# A nanobody against an archaeal gelsolin-like domain

Polar side chains are well served by water, so a binder must repay each hydrogen bond it displaces. This site, on a gelsolin-like domain-containing protein from a Thorarchaeota archaeon, posed that problem across a glutamine-bearing helix and neighbouring strands rich in threonine and glutamate. All structures and binding effects described here were computed, not measured.

Target sequence: MATAYQMHDDGTTEEVKFEKSGLSDDGVYCIVDDSSKSIFLWKGRNADVRSKFVGARAASQIRSQHGNGYRVHPIDAGEEPSDFWDSFD

Starting nanobody: DVQLQESGGGLVQAGGSLRLSCAASGSISSLLFMGWWRQAPGKEREFVARISSRGYTYLADSVKGRFTISIDSAENTLALQMNRLKPEDTAVYYCFAFNGTDYWGQGTQVTVSS

Modelled complex:
Amino acid sequence: MATAYQMHDDGTTEEVKFEKSGLSDDGVYCIVDDSSKSIFLWKGRNADVRSKFVGARAASQIRSQHGNGYRVHPIDAGEEPSDFWDSFD
Amino acid sequence: DVQLQESGGGLVQAGGSLRLSCAASGSISSLLFMGWWRQAPGKEREFVARISSRGYTYLADSVKGRFTISIDSAENTLALQMNRLKPEDTAVYYCFAFNGTDYWGQGTQVTVSS
Repeated sequence: MATAYQMHDDGTTEEVKFEKSGLSDDGVYCIVDDSSKSIFLWKGRNADVRSKFVGARAASQIRSQHGNGYRVHPIDAGEEPSDFWDSFD
Repeated sequence: DVQLQESGGGLVQAGGSLRLSCAASGSISSLLFMGWWRQAPGKEREFVARISSRGYTYLADSVKGRFTISIDSAENTLALQMNRLKPEDTAVYYCFAFNGTDYWGQGTQVTVSS
């Protein structure tokens, strides 16, 4: 199961249960998947610049905790690569 | 704003145990996670452990099976239980918290003698 962090435009963050169908176009999500050693930074179509920035900081912070084995994958809503969807099937 | 204060460091013989505590105050309800990092003399700061707001833990490979991270939500206190200590665990241990901004304590020295 992946852990997800939703980023808000006021700079605050919130831990949420991740489900693929629950991604909001208004949100930015930092999704940590230990099985694929991936950190997905998913950015909704309507997400503001501040939320994207906080999300990028969260992804970078988590990667530094795990070291070089984890990779950050920036993803724009609607442009998701197949490996993003495969990580949760 | 978040303030972090570590305690519990000290000198211990190899094979021994030590429990570190970190008191958190301020705007702690929005924290994504808290954790511990350490820095040995002449080395870069190294990740030790984190615990998320939902209680999910992650520990560095070098300490898995020997260290346990926990939080007492009633006291807003983060703990690191360190068992089977080795001289290589000697370092300044820093409490860490994250909510989009990095927050660090001042550190507590742990020294493991052979």

Residues are numbered sequentially along each chain, not by an antibody scheme. All swaps were in the binder, each made on the best design so far, called the current lead.

## 1. Y58S

Tyr58, in CDR2, lay against the target's His66 and hydrogen-bonded to it. The Y58S mutant was predicted to perform on par with the current lead, which was retained. Serine only grazed His66, suggesting that the ring's contact was dispensable or offset by small adjustments nearby.

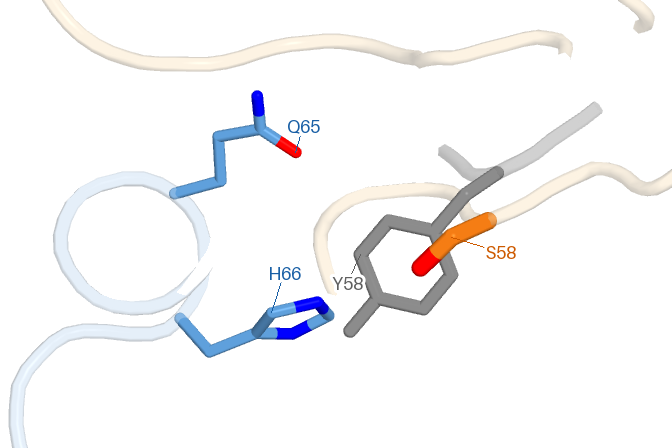
Y58S near target Gln65 and His66, with the old side chain gray, the new one orange and target residues blue. Dashes in these pictures mark polar contacts in a single prediction; only those that persist from model to model count as bonds in the text.

## 2. R50E

Arg50, in CDR2, hydrogen-bonded to the target's Gln65 and His66. With R50E, modelled binding was far looser, and the swap was dropped. No reliable pose emerged. Glutamate shortens the side chain, reverses its charge and cannot donate hydrogen bonds when ionized, any of which could have mattered.

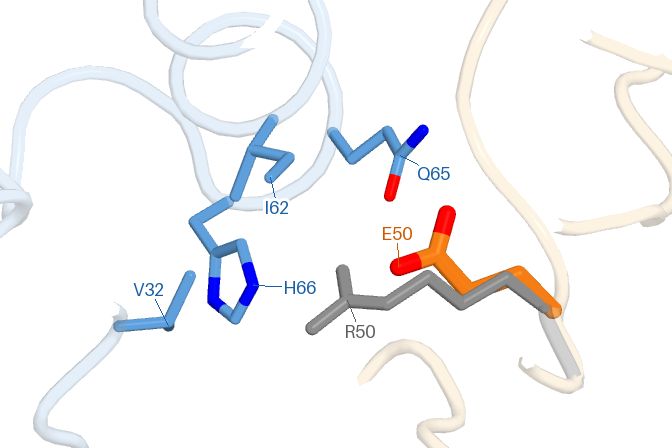
R50E, overlaid on the earlier pose, with target Val32, Ile62, Gln65 and His66.

## 3. L32Y and F98M

Leu32, in CDR1, rested on the target's Tyr5 and Thr13, while Phe98, in CDR3, covered its Arg57, Ala58 and Gln61. Versus the current lead, the double mutant was predicted to bind far worse and was discarded. It could not be placed with confidence. Crowding at position 32 or loss of the ring at 98 might have been responsible.

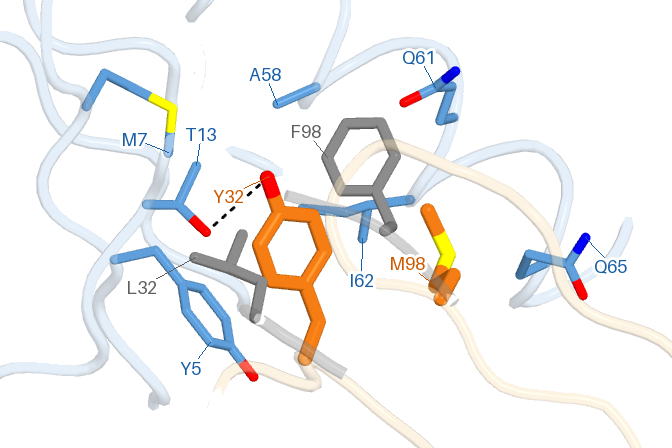
L32Y and F98M with target Tyr5, Met7, Thr13, Ala58, Gln61, Ile62 and Gln65.

## 4. R54Y and F96R

Arg54, in CDR2, lay along the target's Glu15 and made a backbone hydrogen bond to it; Phe96, in CDR3, touched the target's Gln61. Together, R54Y and F96R strongly disfavored computed binding and were rejected. The pose was uncertain. Removing a positive charge beside a glutamate and putting one in place of a nonpolar ring were both plausible costs.

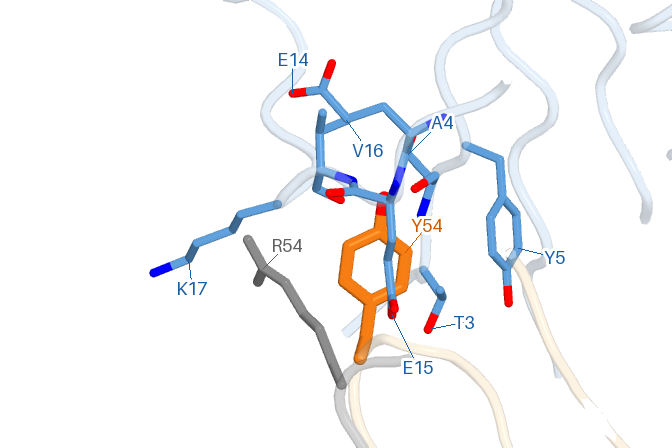
R54Y, overlaid on the earlier pose, with target Thr3 to Tyr5 and Glu14 to Lys17.

## 5. F33M and S53R

Phe33, in CDR1, contacted the target's Gln61, Ile62 and Gln65, and Ser53, in CDR2, bonded to its Glu15 through both backbone and side chain. The mutant was predicted to perform about as well as the current lead and was not adopted. The binder shifted, with Met33 meeting the target's Gln65 and His66 and Arg53 keeping only the backbone bond. Gains and losses may have cancelled.

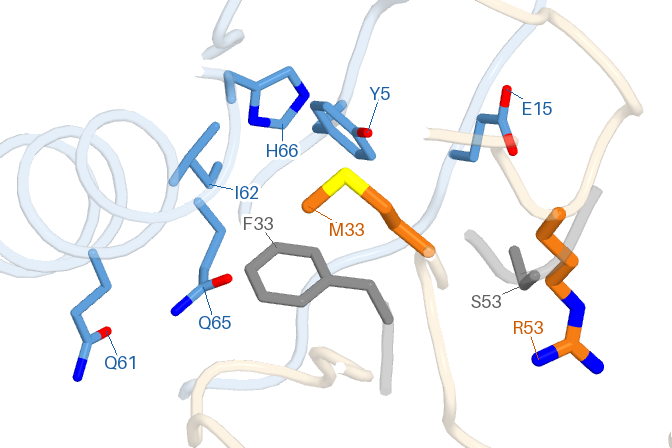
F33M and S53R with target Tyr5, Glu15, Gln61, Ile62, Gln65 and His66.

## 6. F98W

Phe98 still sat over the target's Arg57, Ala58 and Gln61. With F98W, the binder was expected to bind more tightly, and this mutant became the current lead. In a shifted pose, tryptophan reached the target's Thr13, Ala58, Gln61 and Ile62, and hydrogen-bonded to Gln61. The larger indole probably helped by spanning strand and helix while supplying a donor that phenylalanine lacks.

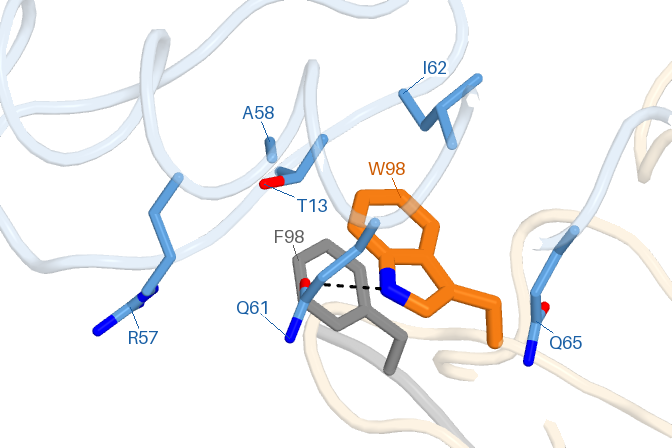
F98W with target Thr13, Arg57, Ala58, Gln61, Ile62 and Gln65.

## 7. Y58F and G100N

Tyr58 now rested against the target's Asp34, and Gly100, in CDR3, only brushed its Gln61. Versus the current lead, Y58F with G100N was predicted to bind better, and both were carried forward. Phe58 kept the Asp34 contact, while Asn100 hydrogen-bonded to the target's Thr13 and the backbone of Gly11. Those bonds offered a likely explanation, although neither swap was tested alone.

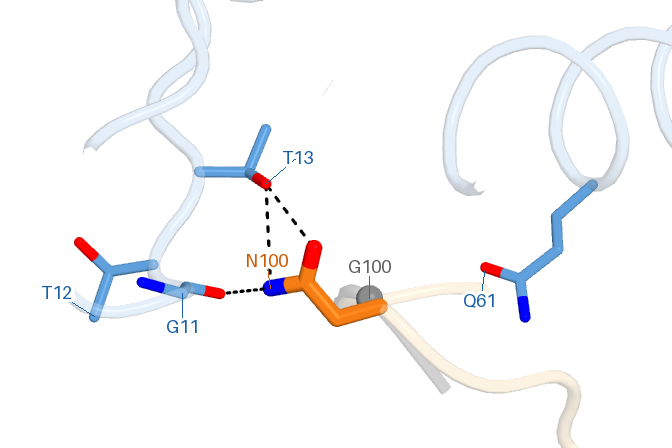
G100N with target Gly11, Thr12, Thr13 and Gln61.

## 8. F58Y and D102S

Phe58 touched the target's Asp34, and Asp102, in CDR3, lay against its Gln65 and hydrogen-bonded to it. Together, F58Y and D102S favored modelled binding, giving a new lead. The restored tyrosine stayed on Asp34, and Ser102 made little contact. The target's Gln65 instead bonded to the backbones of binder Ala97 and Tyr103, and its own backbone bonded to binder Trp37. A smaller residue may have freed Gln65 for these partners, but the two swaps were not separated.

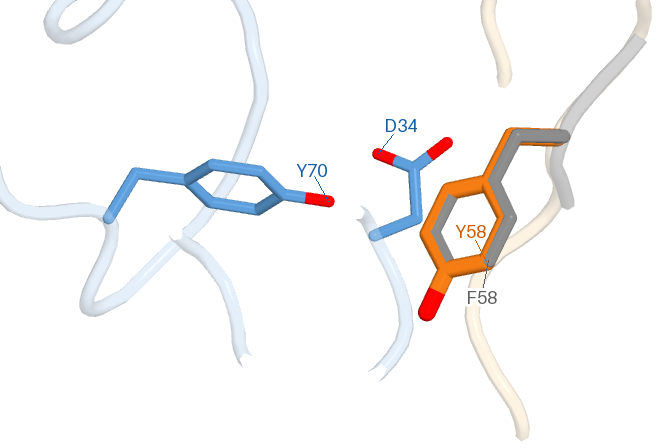
F58Y with target Asp34 and Tyr70.

## 9. S52F

Ser52, in CDR2, hydrogen-bonded to the target's Glu15. The S52F mutant was predicted to perform far worse than the current lead and was set aside. No dependable pose was found. Phenylalanine presumably forfeited the bond while forcing a bulky nonpolar ring against a carboxylate.

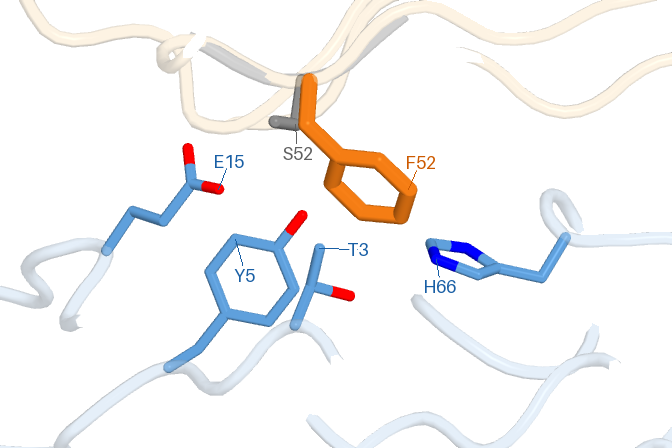
S52F, overlaid on the earlier pose, with target Thr3, Tyr5, Glu15 and His66.

## 10. A97D

Ala97, in CDR3, engaged the target's Gln65 through its backbone. With A97D, computed binding was far looser, so alanine stayed. The complex had no trustworthy arrangement. Aspartate retains the same backbone groups, so its charge or extra bulk may have disturbed the loop that presented them.

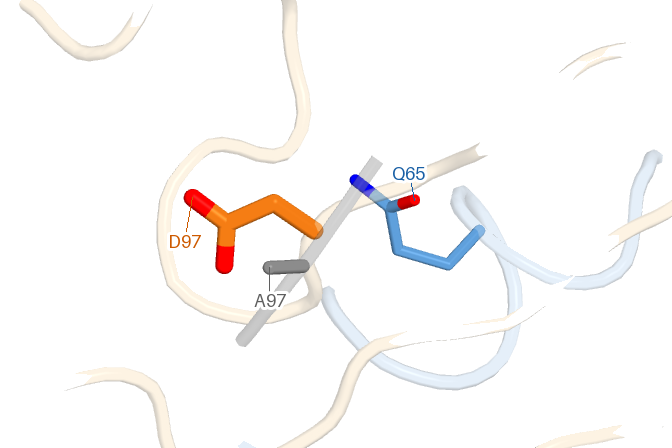
A97D with target Gln65.

## 11. N99S

Asn99, in CDR3, had no persistent contact with the target. Versus the current lead, N99S was predicted to bind worse and was not kept. Serine also made no lasting contact, yet binder Ala97 and Tyr103 lost their bonds to the target's Gln65, and Trp98 left its Thr13. Asn99 probably helped shape the loop.

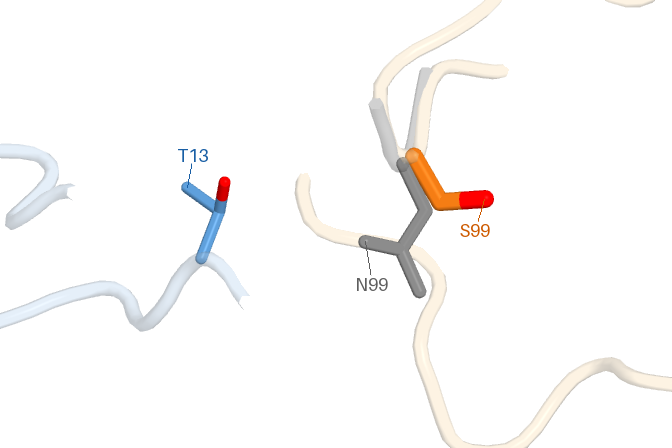
N99S with target Thr13.

## 12. L32F and R50G

Leu32 lay on the target's Tyr5 and Thr13. Arg50 by now formed a salt bridge with the target's Asp34 and hydrogen bonds to its His66 and Tyr70. The paired swaps strongly disfavored modelled binding and were dropped. No pose was convincing. Glycine could not supply arginine's polar network, a sufficient explanation in principle, though the ring at position 32 may also have interfered.

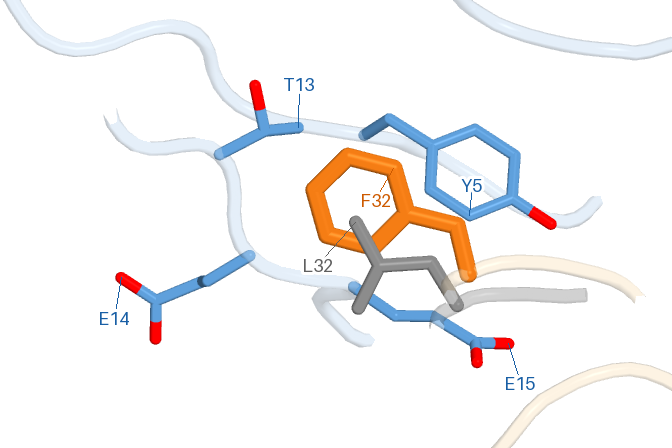
L32F, overlaid on the earlier pose, with target Tyr5, Thr13, Glu14 and Glu15.

## 13. N100T

Asn100 hydrogen-bonded to the target's Thr13 and the Gly11 backbone. The N100T mutant was predicted to perform far worse than the current lead and was discarded. Thr100 made only a backbone bond to the target's Gln61, and binder Ala97 and Tyr103 lost their bonds to Gln65. The shorter, branched side chain apparently could not replace the amide in fastening CDR3 to the strand.

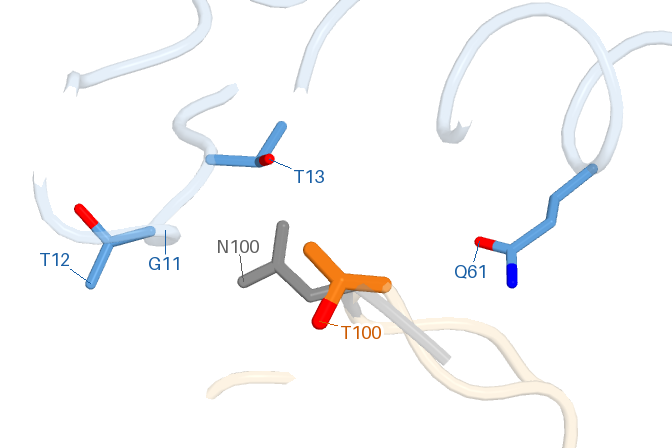
N100T with target Gly11, Thr12, Thr13 and Gln61.

## 14. Y56M

Tyr56, in CDR2, rested on the target's Met1 and Thr3 and hydrogen-bonded to its Asp34. With Y56M, binding was expected to be looser, and tyrosine was retained. Methionine kept only the Met1 contact, suggesting that the ring's breadth, its hydroxyl or both had been useful.

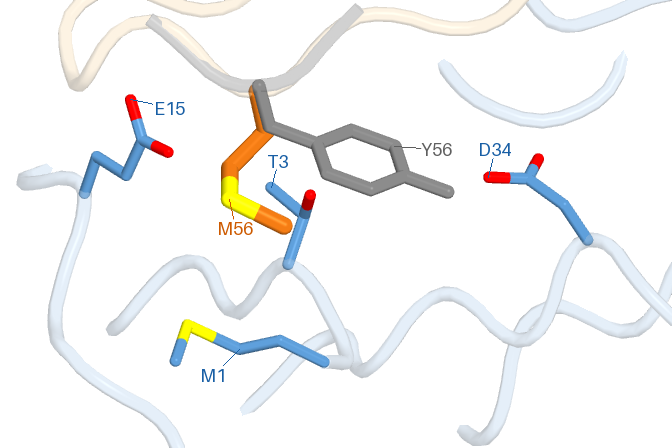
Y56M with target Met1, Thr3, Glu15 and Asp34.

## 15. S102Y and Y103F

Ser102 scarcely met the target's Gln61 and Gln65, while Tyr103, also in CDR3, bonded to Gln65 through its backbone. Versus the current lead, the double mutant was predicted to bind worse and was rejected. Tyr102 hydrogen-bonded to both glutamines, but Phe103 had no stable contact, and binder Phe33 left the target's Gln65 and His66. The new bonds may have come at the expense of the surrounding fit, though either swap could have been responsible.

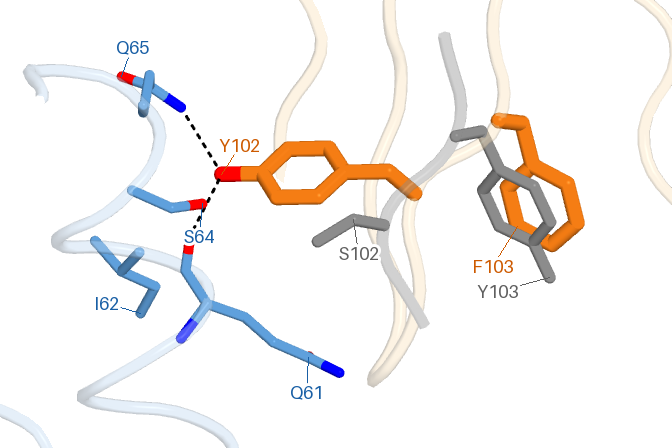
S102Y and Y103F with target Gln61, Ile62, Ser64 and Gln65.

## 16. S53L

Ser53 held the target's Glu15 through both backbone and hydroxyl. S53L strongly disfavored computed binding and was not adopted. Leucine kept only the backbone bond, while binder Tyr56 lost the target's Met1 and Thr3, and Ala97 lost its Gln65. Arginine had been tolerated here alongside F33M in an earlier design, so the missing hydroxyl alone seemed an incomplete explanation. A nonpolar branch beside the carboxylate was perhaps the greater problem.

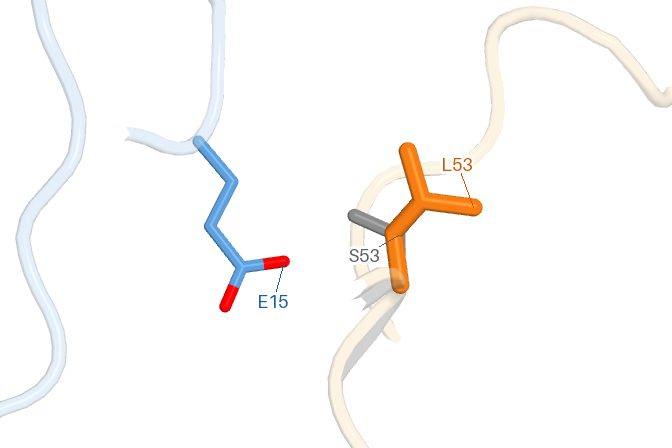
S53L with target Glu15.

## What the target wants from a binder

The best design overall was mutant 8, which differed from the start by F98W, G100N and D102S. Its modelled interface was confident, and its predicted binding far better than that of the starting nanobody.

Final sequence: DVQLQESGGGLVQAGGSLRLSCAASGSISSLLFMGWWRQAPGKEREFVARISSRGYTYLADSVKGRFTISIDSAENTLALQMNRLKPEDTAVYYCFAWNNTSYWGQGTQVTVSS

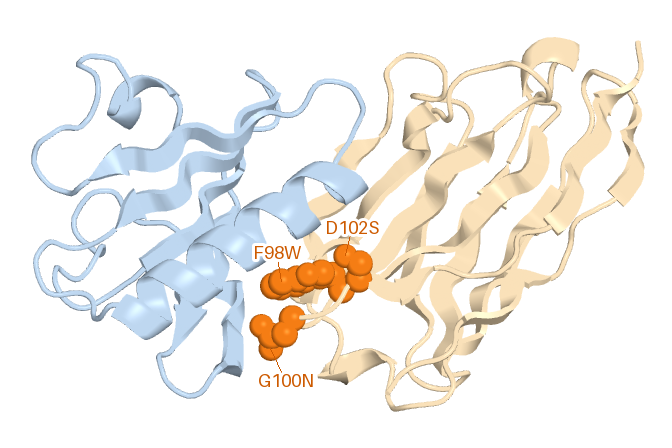
The final complex, with the target pale blue, the binder pale orange and side chains that differ from the start as orange spheres.

In CDR3, the predictions favor tryptophan at binder position 98, bridging the target's strand and helix, and asparagine at 100, bonded to its Gly11 and Thr13. They also favor keeping Ala97 and Asn99 and, less certainly, a small residue at 102, so that the loop's backbone can receive the target's Gln65.

In CDR2, they favor Arg50 facing the target's Asp34, His66 and Tyr70, tyrosine at 56 beside its Asp34, and polar residues at 52 and 53, preferably serines, against its Glu15. Position 58 appeared permissive. Binder Leu32, Phe33, Trp37 and Phe47 supplied nonpolar contact, although their individual contributions were not isolated.

The predictions argue against acids at binder positions 50 and 97, bulky nonpolar groups at 52 and 53, and shortening the asparagines at 99 and 100. Aromatic residues at 32 remain suspect, having been tried only alongside other swaps.